The target is a bacterial cell wall hydrolase SleB domain-containing protein.

Here is its sequence: MMSFIEGVLWLTLNIYHEARSEPQIGKLAVAHVTLNRALEKNQSVEEVVTAPYQFSWTFTKNSYLPREPEAFKECFRTALKAMISPDFTNGATYYHRKDIHPAWADSLTYVAQWGDHKFYRR

And here is the starting nanobody, numbered sequentially along its chain: QVQLVESGGGLVQAGGSLRLSCAASGFTGSITLMHWYRQAPGKEREWVAAIEADSGSAHYADSVKGRFTISRDNAKNTVYLQMNSLKPEDTAVYYCNVLIERGFLNLGSYWGQGTQVTVSS

The two are predicted to dock like this:
Amino acid sequence: MMSFIEGVLWLTLNIYHEARSEPQIGKLAVAHVTLNRALEKNQSVEEVVTAPYQFSWTFTKNSYLPREPEAFKECFRTALKAMISPDFTNGATYYHRKDIHPAWADSLTYVAQWGDHKFYRR
Amino acid sequence: QVQLVESGGGLVQAGGSLRLSCAASGFTGSITLMHWYRQAPGKEREWVAAIEADSGSAHYADSVKGRFTISRDNAKNTVYLQMNSLKPEDTAVYYCNVLIERGFLNLGSYWGQGTQVTVSS
Repeated sequence: MMSFIEGVLWLTLNIYHEARSEPQIGKLAVAHVTLNRALEKNQSVEEVVTAPYQFSWTFTKNSYLPREPEAFKECFRTALKAMISPDFTNGATYYHRKDIHPAWADSLTYVAQWGDHKFYRR
Repeated sequence: QVQLVESGGGLVQAGGSLRLSCAASGFTGSITLMHWYRQAPGKEREWVAAIEADSGSAHYADSVKGRFTISRDNAKNTVYLQMNSLKPEDTAVYYCNVLIERGFLNLGSYWGQGTQVTVSS
């Protein structure tokens, strides 16, 4: 129970900081990327979210506390939905904002754009 | 018990059109997100389109964008897929999936049984 609750909270925080202004499907896609990475690496959601250089908010912020409680509630419900939903992202494990072009994207398989992000799998 | 019934599949010539329906019943609460998926023989199931029930915001896989339109009727708990300019590679069993909220922490994801779409050249 406690590890499940901790997993949901870390997933929620990642959605909040990475995608809180995205449409529901974009939030779900970020959630599935996080879950897909956890499965691929045999790691907890916490380990995936807090791993170095994975999500910039974990090393650029002084506090992880959400400042928008209604957006946080929405991300929490999205985390729960992702945990019970099929992975519609076809195993995506990478994403970036649509307006940038990271070098790593050239070597990955493009999956789709959801909201303002483009998603990729190995 | 939640029941999802897809309909509207069939055999159609390339360039033709079909309209799929997926009607959900047997539940309390509300649908929040509706998807269409498809699975061709020997292939993995592939996401096609989604619509958010509240906003009506629609999203499409690149392979169908511009040819398919997803829509919904919230009063009937029904999602539709209008498929135009059909190609032989659109041949698949099409499945709907819905997320239903019944209360706080009472969430479910449900699948229909599928409807066959066959596009002949």

All the structures and binding outcomes that follow are computed predictions, not measurements.

Our first candidate makes four edits to the binder: L33T, H59K, L99K and L107I. L33 grazes the target's Q24 and L28, and H59 rests against its I25. In CDR3, L99 lies against target K81, and L107 against target L80 and K81. The predicted verdict is greatly reduced binding, so the starting design remains our baseline. The variant has no reliable pose. A lysine beside target K81 could be repelled, but we cannot single out any one edit.

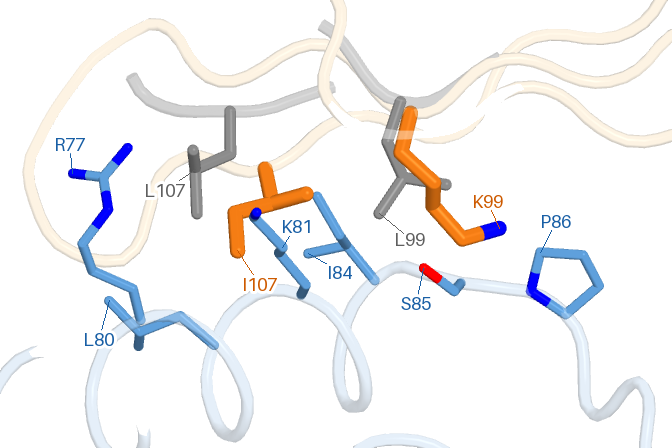
L107I and L99K are laid onto the earlier pose near target L80, K81 and I84, with old side chains gray, new ones orange and target residues blue. In every panel, a dashed line is a polar contact in that particular model; the text goes by what most predictions agree on, which may be fewer bonds.

Next comes E101M, in CDR3. The binder's glutamate forms salt bridges with R77 and K81 on a target helix, and also leans on that lysine. In this variant, the binder's predicted hold is far weaker, and no clear pose emerges. Methionine offers a flexible chain without the negative charge, which suggests that the charge matters here.

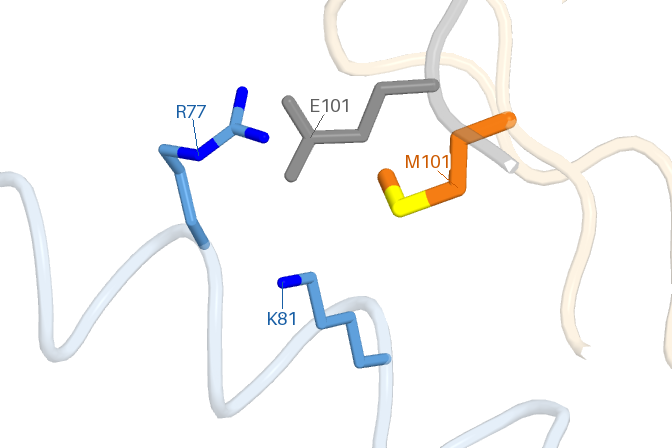
E101M is shown with target R77 and K81.

One position along, R102F replaces an arginine that makes no lasting contact with the target. So, this candidate versus the baseline: they are predicted to bind about equally. The phenylalanine finds no steady partner either, although binder L107 picks up target I84. Position 102 seems to contribute little, and we keep the arginine.

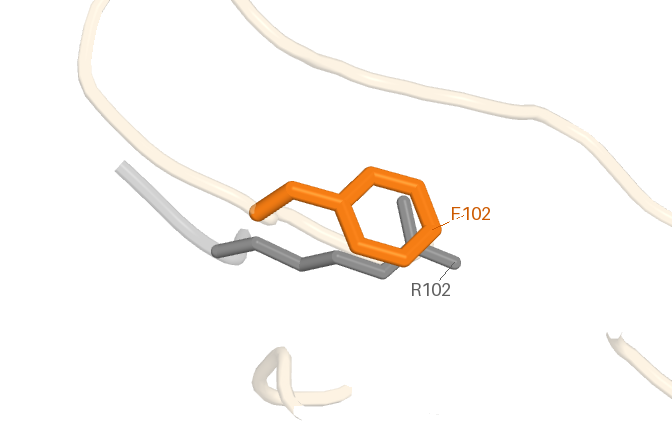
R102F is shown with no target residue close enough to draw.

Now to CDR2 and E52K. The binder's glutamate makes a hydrogen bond to the backbone of target I25. Predicted affinity goes down sharply, and the variant cannot be placed with confidence. A carboxylate can accept a hydrogen bond from a backbone NH, whereas a lysine side chain cannot, and that is a plausible reason for the loss.

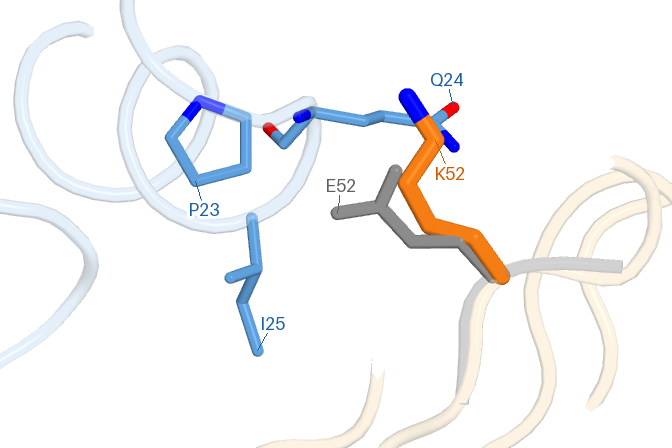
E52K is laid onto the earlier pose beside target P23, Q24 and I25.

The next candidate combines T32V, L33F, L105F and S109A. In CDR1, T32 hydrogen-bonds to target K81, while L33 brushes target Q24 and L28. In CDR3, L105 sits against target F76, and S109 against target I84. This binder is expected to be much looser than the baseline. Lost hydroxyls or crowding by the new rings might be responsible, but without a trustworthy pose we cannot tell.

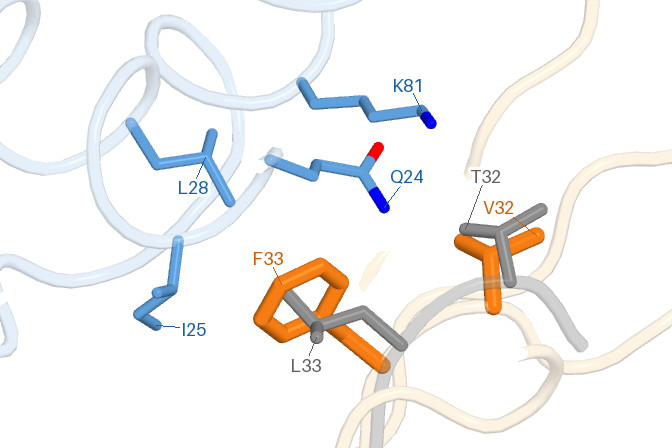
L33F and T32V are shown with target Q24, I25, L28 and K81.

Now take T32V alone, at the threonine that hydrogen-bonds to target K81. With this edit, modelled binding appears diminished, and the pose is uncertain. Valine has nearly the shape of threonine, with a methyl in place of the hydroxyl, so the hydrogen bond probably helps in this design.

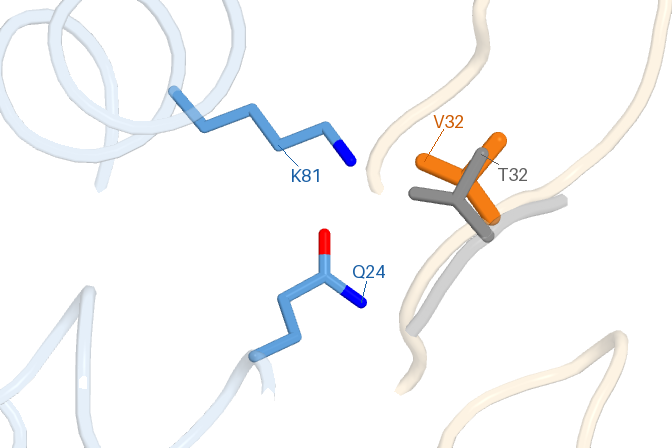
T32V is shown with target Q24 and K81.

Back in CDR3, we have N97D, L107F, G108E and S109G together. N97 lightly touches target P86, L107 rests on target L80 and K81, and G108 skims target I84, where S109 also packs. The computed verdict is greatly reduced binding, with no dependable pose. Placing acids near nonpolar residues may be costly, and moving a glycine may reshape the loop, though these effects cannot be separated.

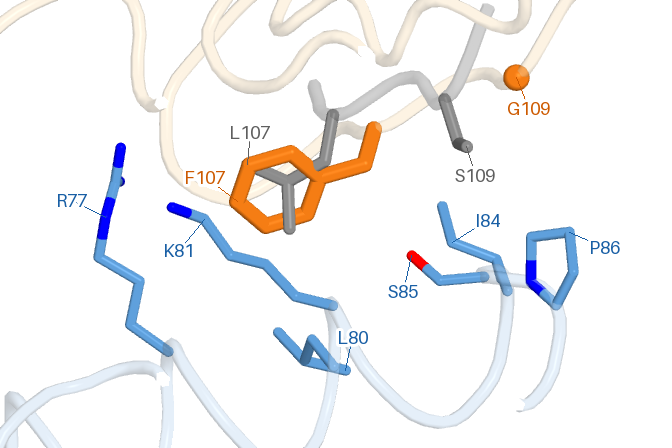
L107F and S109G are shown with target R77, L80, K81, I84 and P86.

L33Q changes the CDR1 leucine that just reaches target Q24 and L28. In this variant, the binder's modelled hold is weaker. Glutamine keeps those faint contacts, and binder L99 gains target S85, but binder E52 loses its hydrogen bond to the backbone of target I25. A polar side chain here may unsettle the neighboring contact.

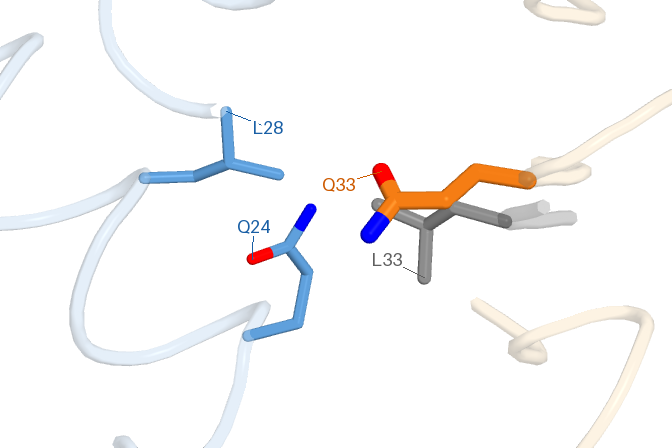
L33Q is shown with target Q24 and L28.

With E101G, we return to the glutamate that pairs with target R77 and K81. Set against the baseline, this variant is predicted to bind far more weakly. It has no convincing pose. Glycine cannot make the salt bridges, and it may also make the loop floppier.

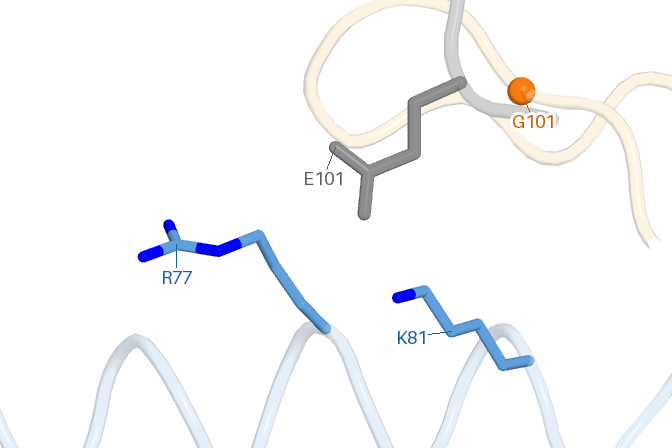
E101G is shown with target R77 and K81.

E101W puts a large aromatic ring in place of that same salt-bridging glutamate. Predicted affinity drops steeply, again without a reliable pose. Tryptophan can stack against arginine and lysine, but it appears to be no substitute here. Methionine, glycine and tryptophan differ widely in size, so their shared lack of negative charge is the simplest explanation.

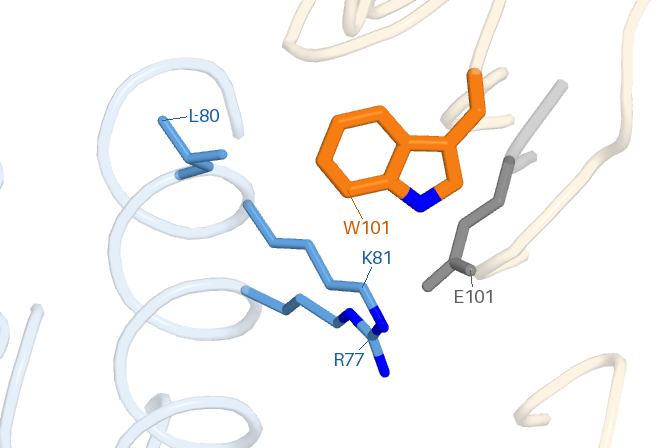
E101W is shown with target R77, L80 and K81.

Still working from the starting design, S55T adds a methyl group to a CDR2 serine with no persistent target contact. This binder is predicted to be tighter, and it becomes the baseline. The threonine has no persistent contact either. Elsewhere, binder T32 gains a hydrogen bond to target Q24 and framework D62 meets target Y110, while binder L105 eases away from target F76. The effect may be indirect, through loop shape, since contacts at position 55 do not explain it.

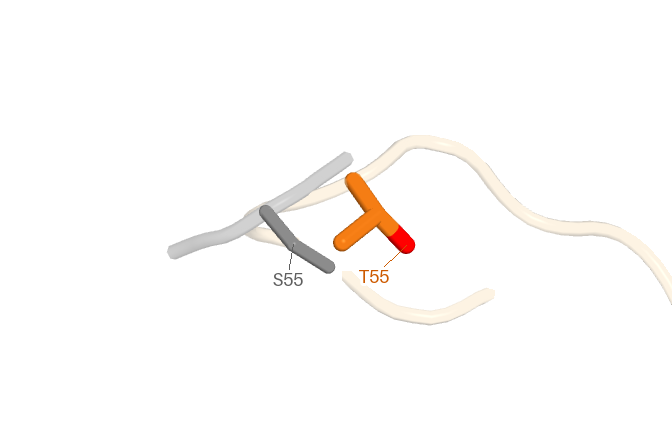
S55T is shown with no target residue near enough to draw.

On that background comes E52R. The glutamate now lies against target I25 as well as hydrogen-bonding to its backbone. With arginine present, computed binding appears greatly diminished, and the binder's placement is unresolved. Like lysine, arginine is long, positive and a hydrogen-bond donor, so both results suggest that this spot prefers a shorter side chain or an acceptor.

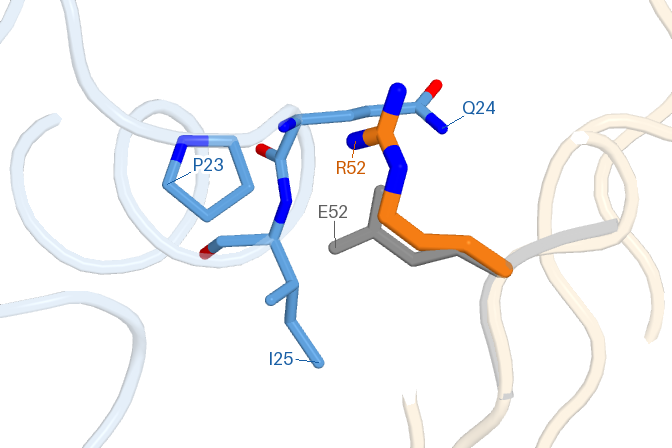
E52R is laid onto the earlier pose beside target P23, Q24 and I25.

G103Y edits a CDR3 glycine that only grazes target R77. The predicted verdict is reduced binding. The tyrosine makes no stable contact, binder E101 loses its packing and salt bridge with target K81, and binder F104 comes off target F76. Glycine allows backbone angles that other residues resist, and the loop may need that freedom to position its neighbors.

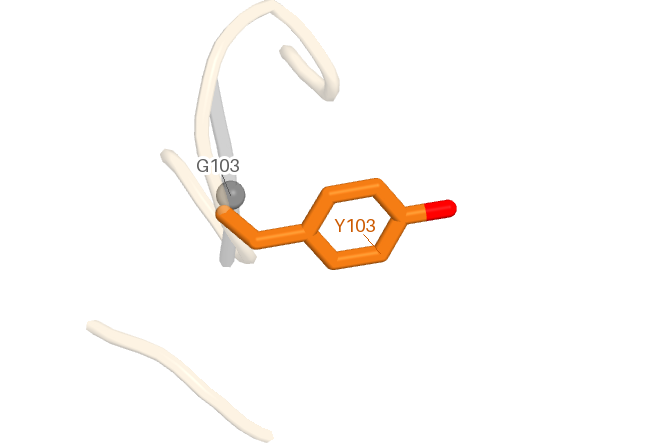
G103Y is shown with no target residue within drawing distance.

Next is L105I, at a CDR3 leucine that now only brushes target F76 and L80. In this variant, the binder's predicted hold is stronger, so L105I joins S55T in the baseline. Isoleucine settles against target L80, and binder E101 gains packing against target R77. Moving the branch closer to the backbone seems to fit this hydrophobic face of the helix better.

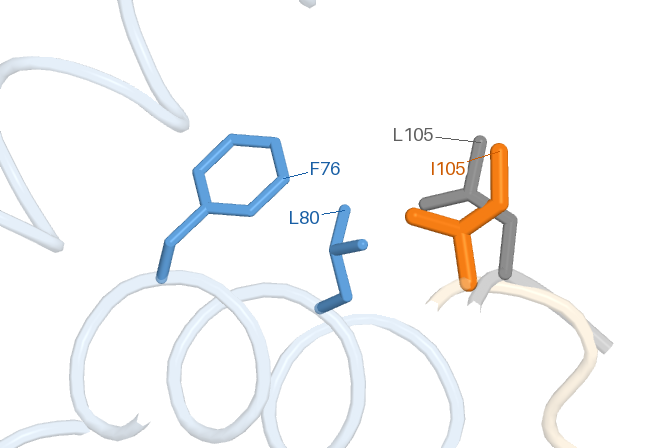
L105I is shown with target F76 and L80.

Now consider N97D, E101K, G103S and F104Y, all in CDR3. N97 rests on target P86, E101 packs and forms salt bridges with target R77 and K81, and G103 skims that arginine. F104 lies across target K73, F76 and R77, with a backbone hydrogen bond to R77. Compared with the baseline, this variant is predicted to bind far more weakly, and we keep none of its edits. No firm pose emerges. E101K is the natural suspect, putting a positive charge beside positive charges, although the others may contribute.

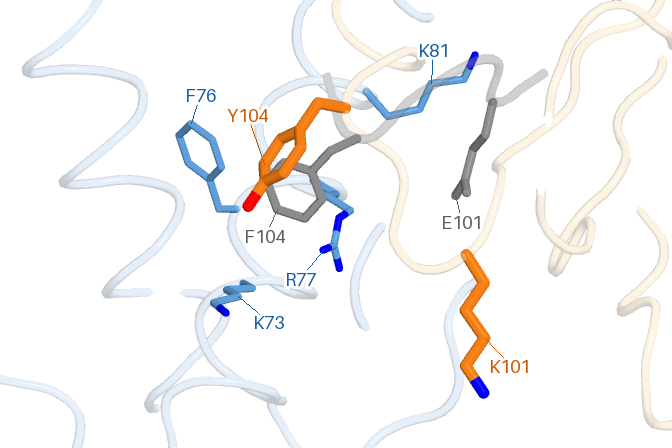
F104Y and E101K are shown with target K73, F76, R77 and K81.

Another candidate combines T32I, L33I, F104Y and L107F. In the baseline, T32 hydrogen-bonds to target Q24 through backbone and side chain, and L33 rests on target I25. F104 spans target K73, F76 and R77, and L107 lies on target L80 and K81. Predicted affinity goes up, and all four edits enter the baseline.

F107 reaches target R77 as well as L80 and K81. Y104 keeps only the packing and backbone hydrogen bond with target R77, while I32 and I33 make glancing contacts. Elsewhere, binder W47 gains a backbone hydrogen bond to target N90, I105 meets target F76, and S109 meets target I84. Binder E101 loses its packing and its salt bridge to target K81, retaining the bridge to R77. Broader hydrophobic coverage of the helix may outweigh those losses, but no single edit can take the credit. Notice that F104Y and L107F each appeared earlier in a losing group.

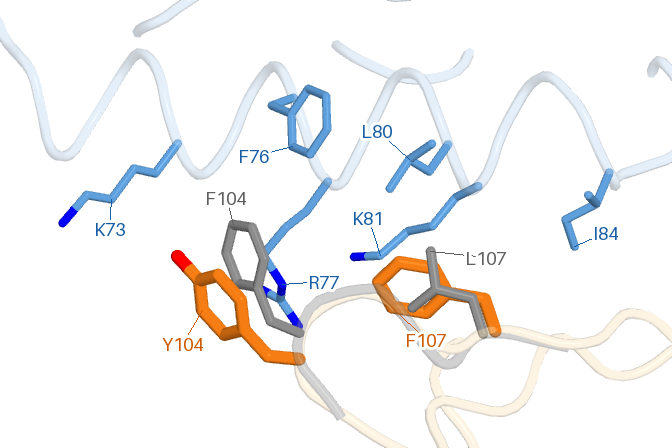
L107F and F104Y are shown with target K73, F76, R77, L80, K81 and I84.

The best design overall therefore carries T32I, L33I, S55T, F104Y, L105I and L107F, and it is predicted to bind far better than the start.

Here is its sequence: QVQLVESGGGLVQAGGSLRLSCAASGFTGSIIIMHWYRQAPGKEREWVAAIEADTGSAHYADSVKGRFTISRDNAKNTVYLQMNSLKPEDTAVYYCNVLIERGYINFGSYWGQGTQVTVSS

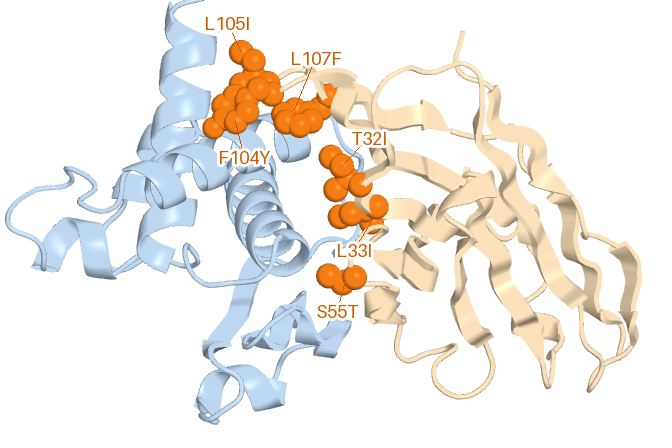
The whole final complex is shown with the target pale blue, the binder pale orange and the side chains that differ from the start as orange spheres.

So what does this target want from a binder? The predictions favor a CDR3 that covers the target helix from F76 to I84, largely with hydrophobic and aromatic side chains. The binder's L99, Y104, I105 and F107 supply these, with S109 alongside and an acid at 101 to pair with target R77.

Beside that helix, the target's P86, F88 and W114 are covered by the binder's rings at H35, Y37, W47 and W111. These were never edited, so their importance is inferred from the modelled contacts alone. Binder N97 also meets target P86, E52 and H59 rest on target I25, and D62 reaches target Y110. The predictions also favor threonine over serine at binder position 55, and glycine over tyrosine at 103, probably for reasons of loop shape.

They disfavor removing the binder's negative charge at 101, putting a positive charge at 52, or putting glutamine at 33. Position 32 calls for caution: valine alone lowers predicted binding, yet isoleucine is part of the best design, so the value of its hydroxyl may depend on the residues around it.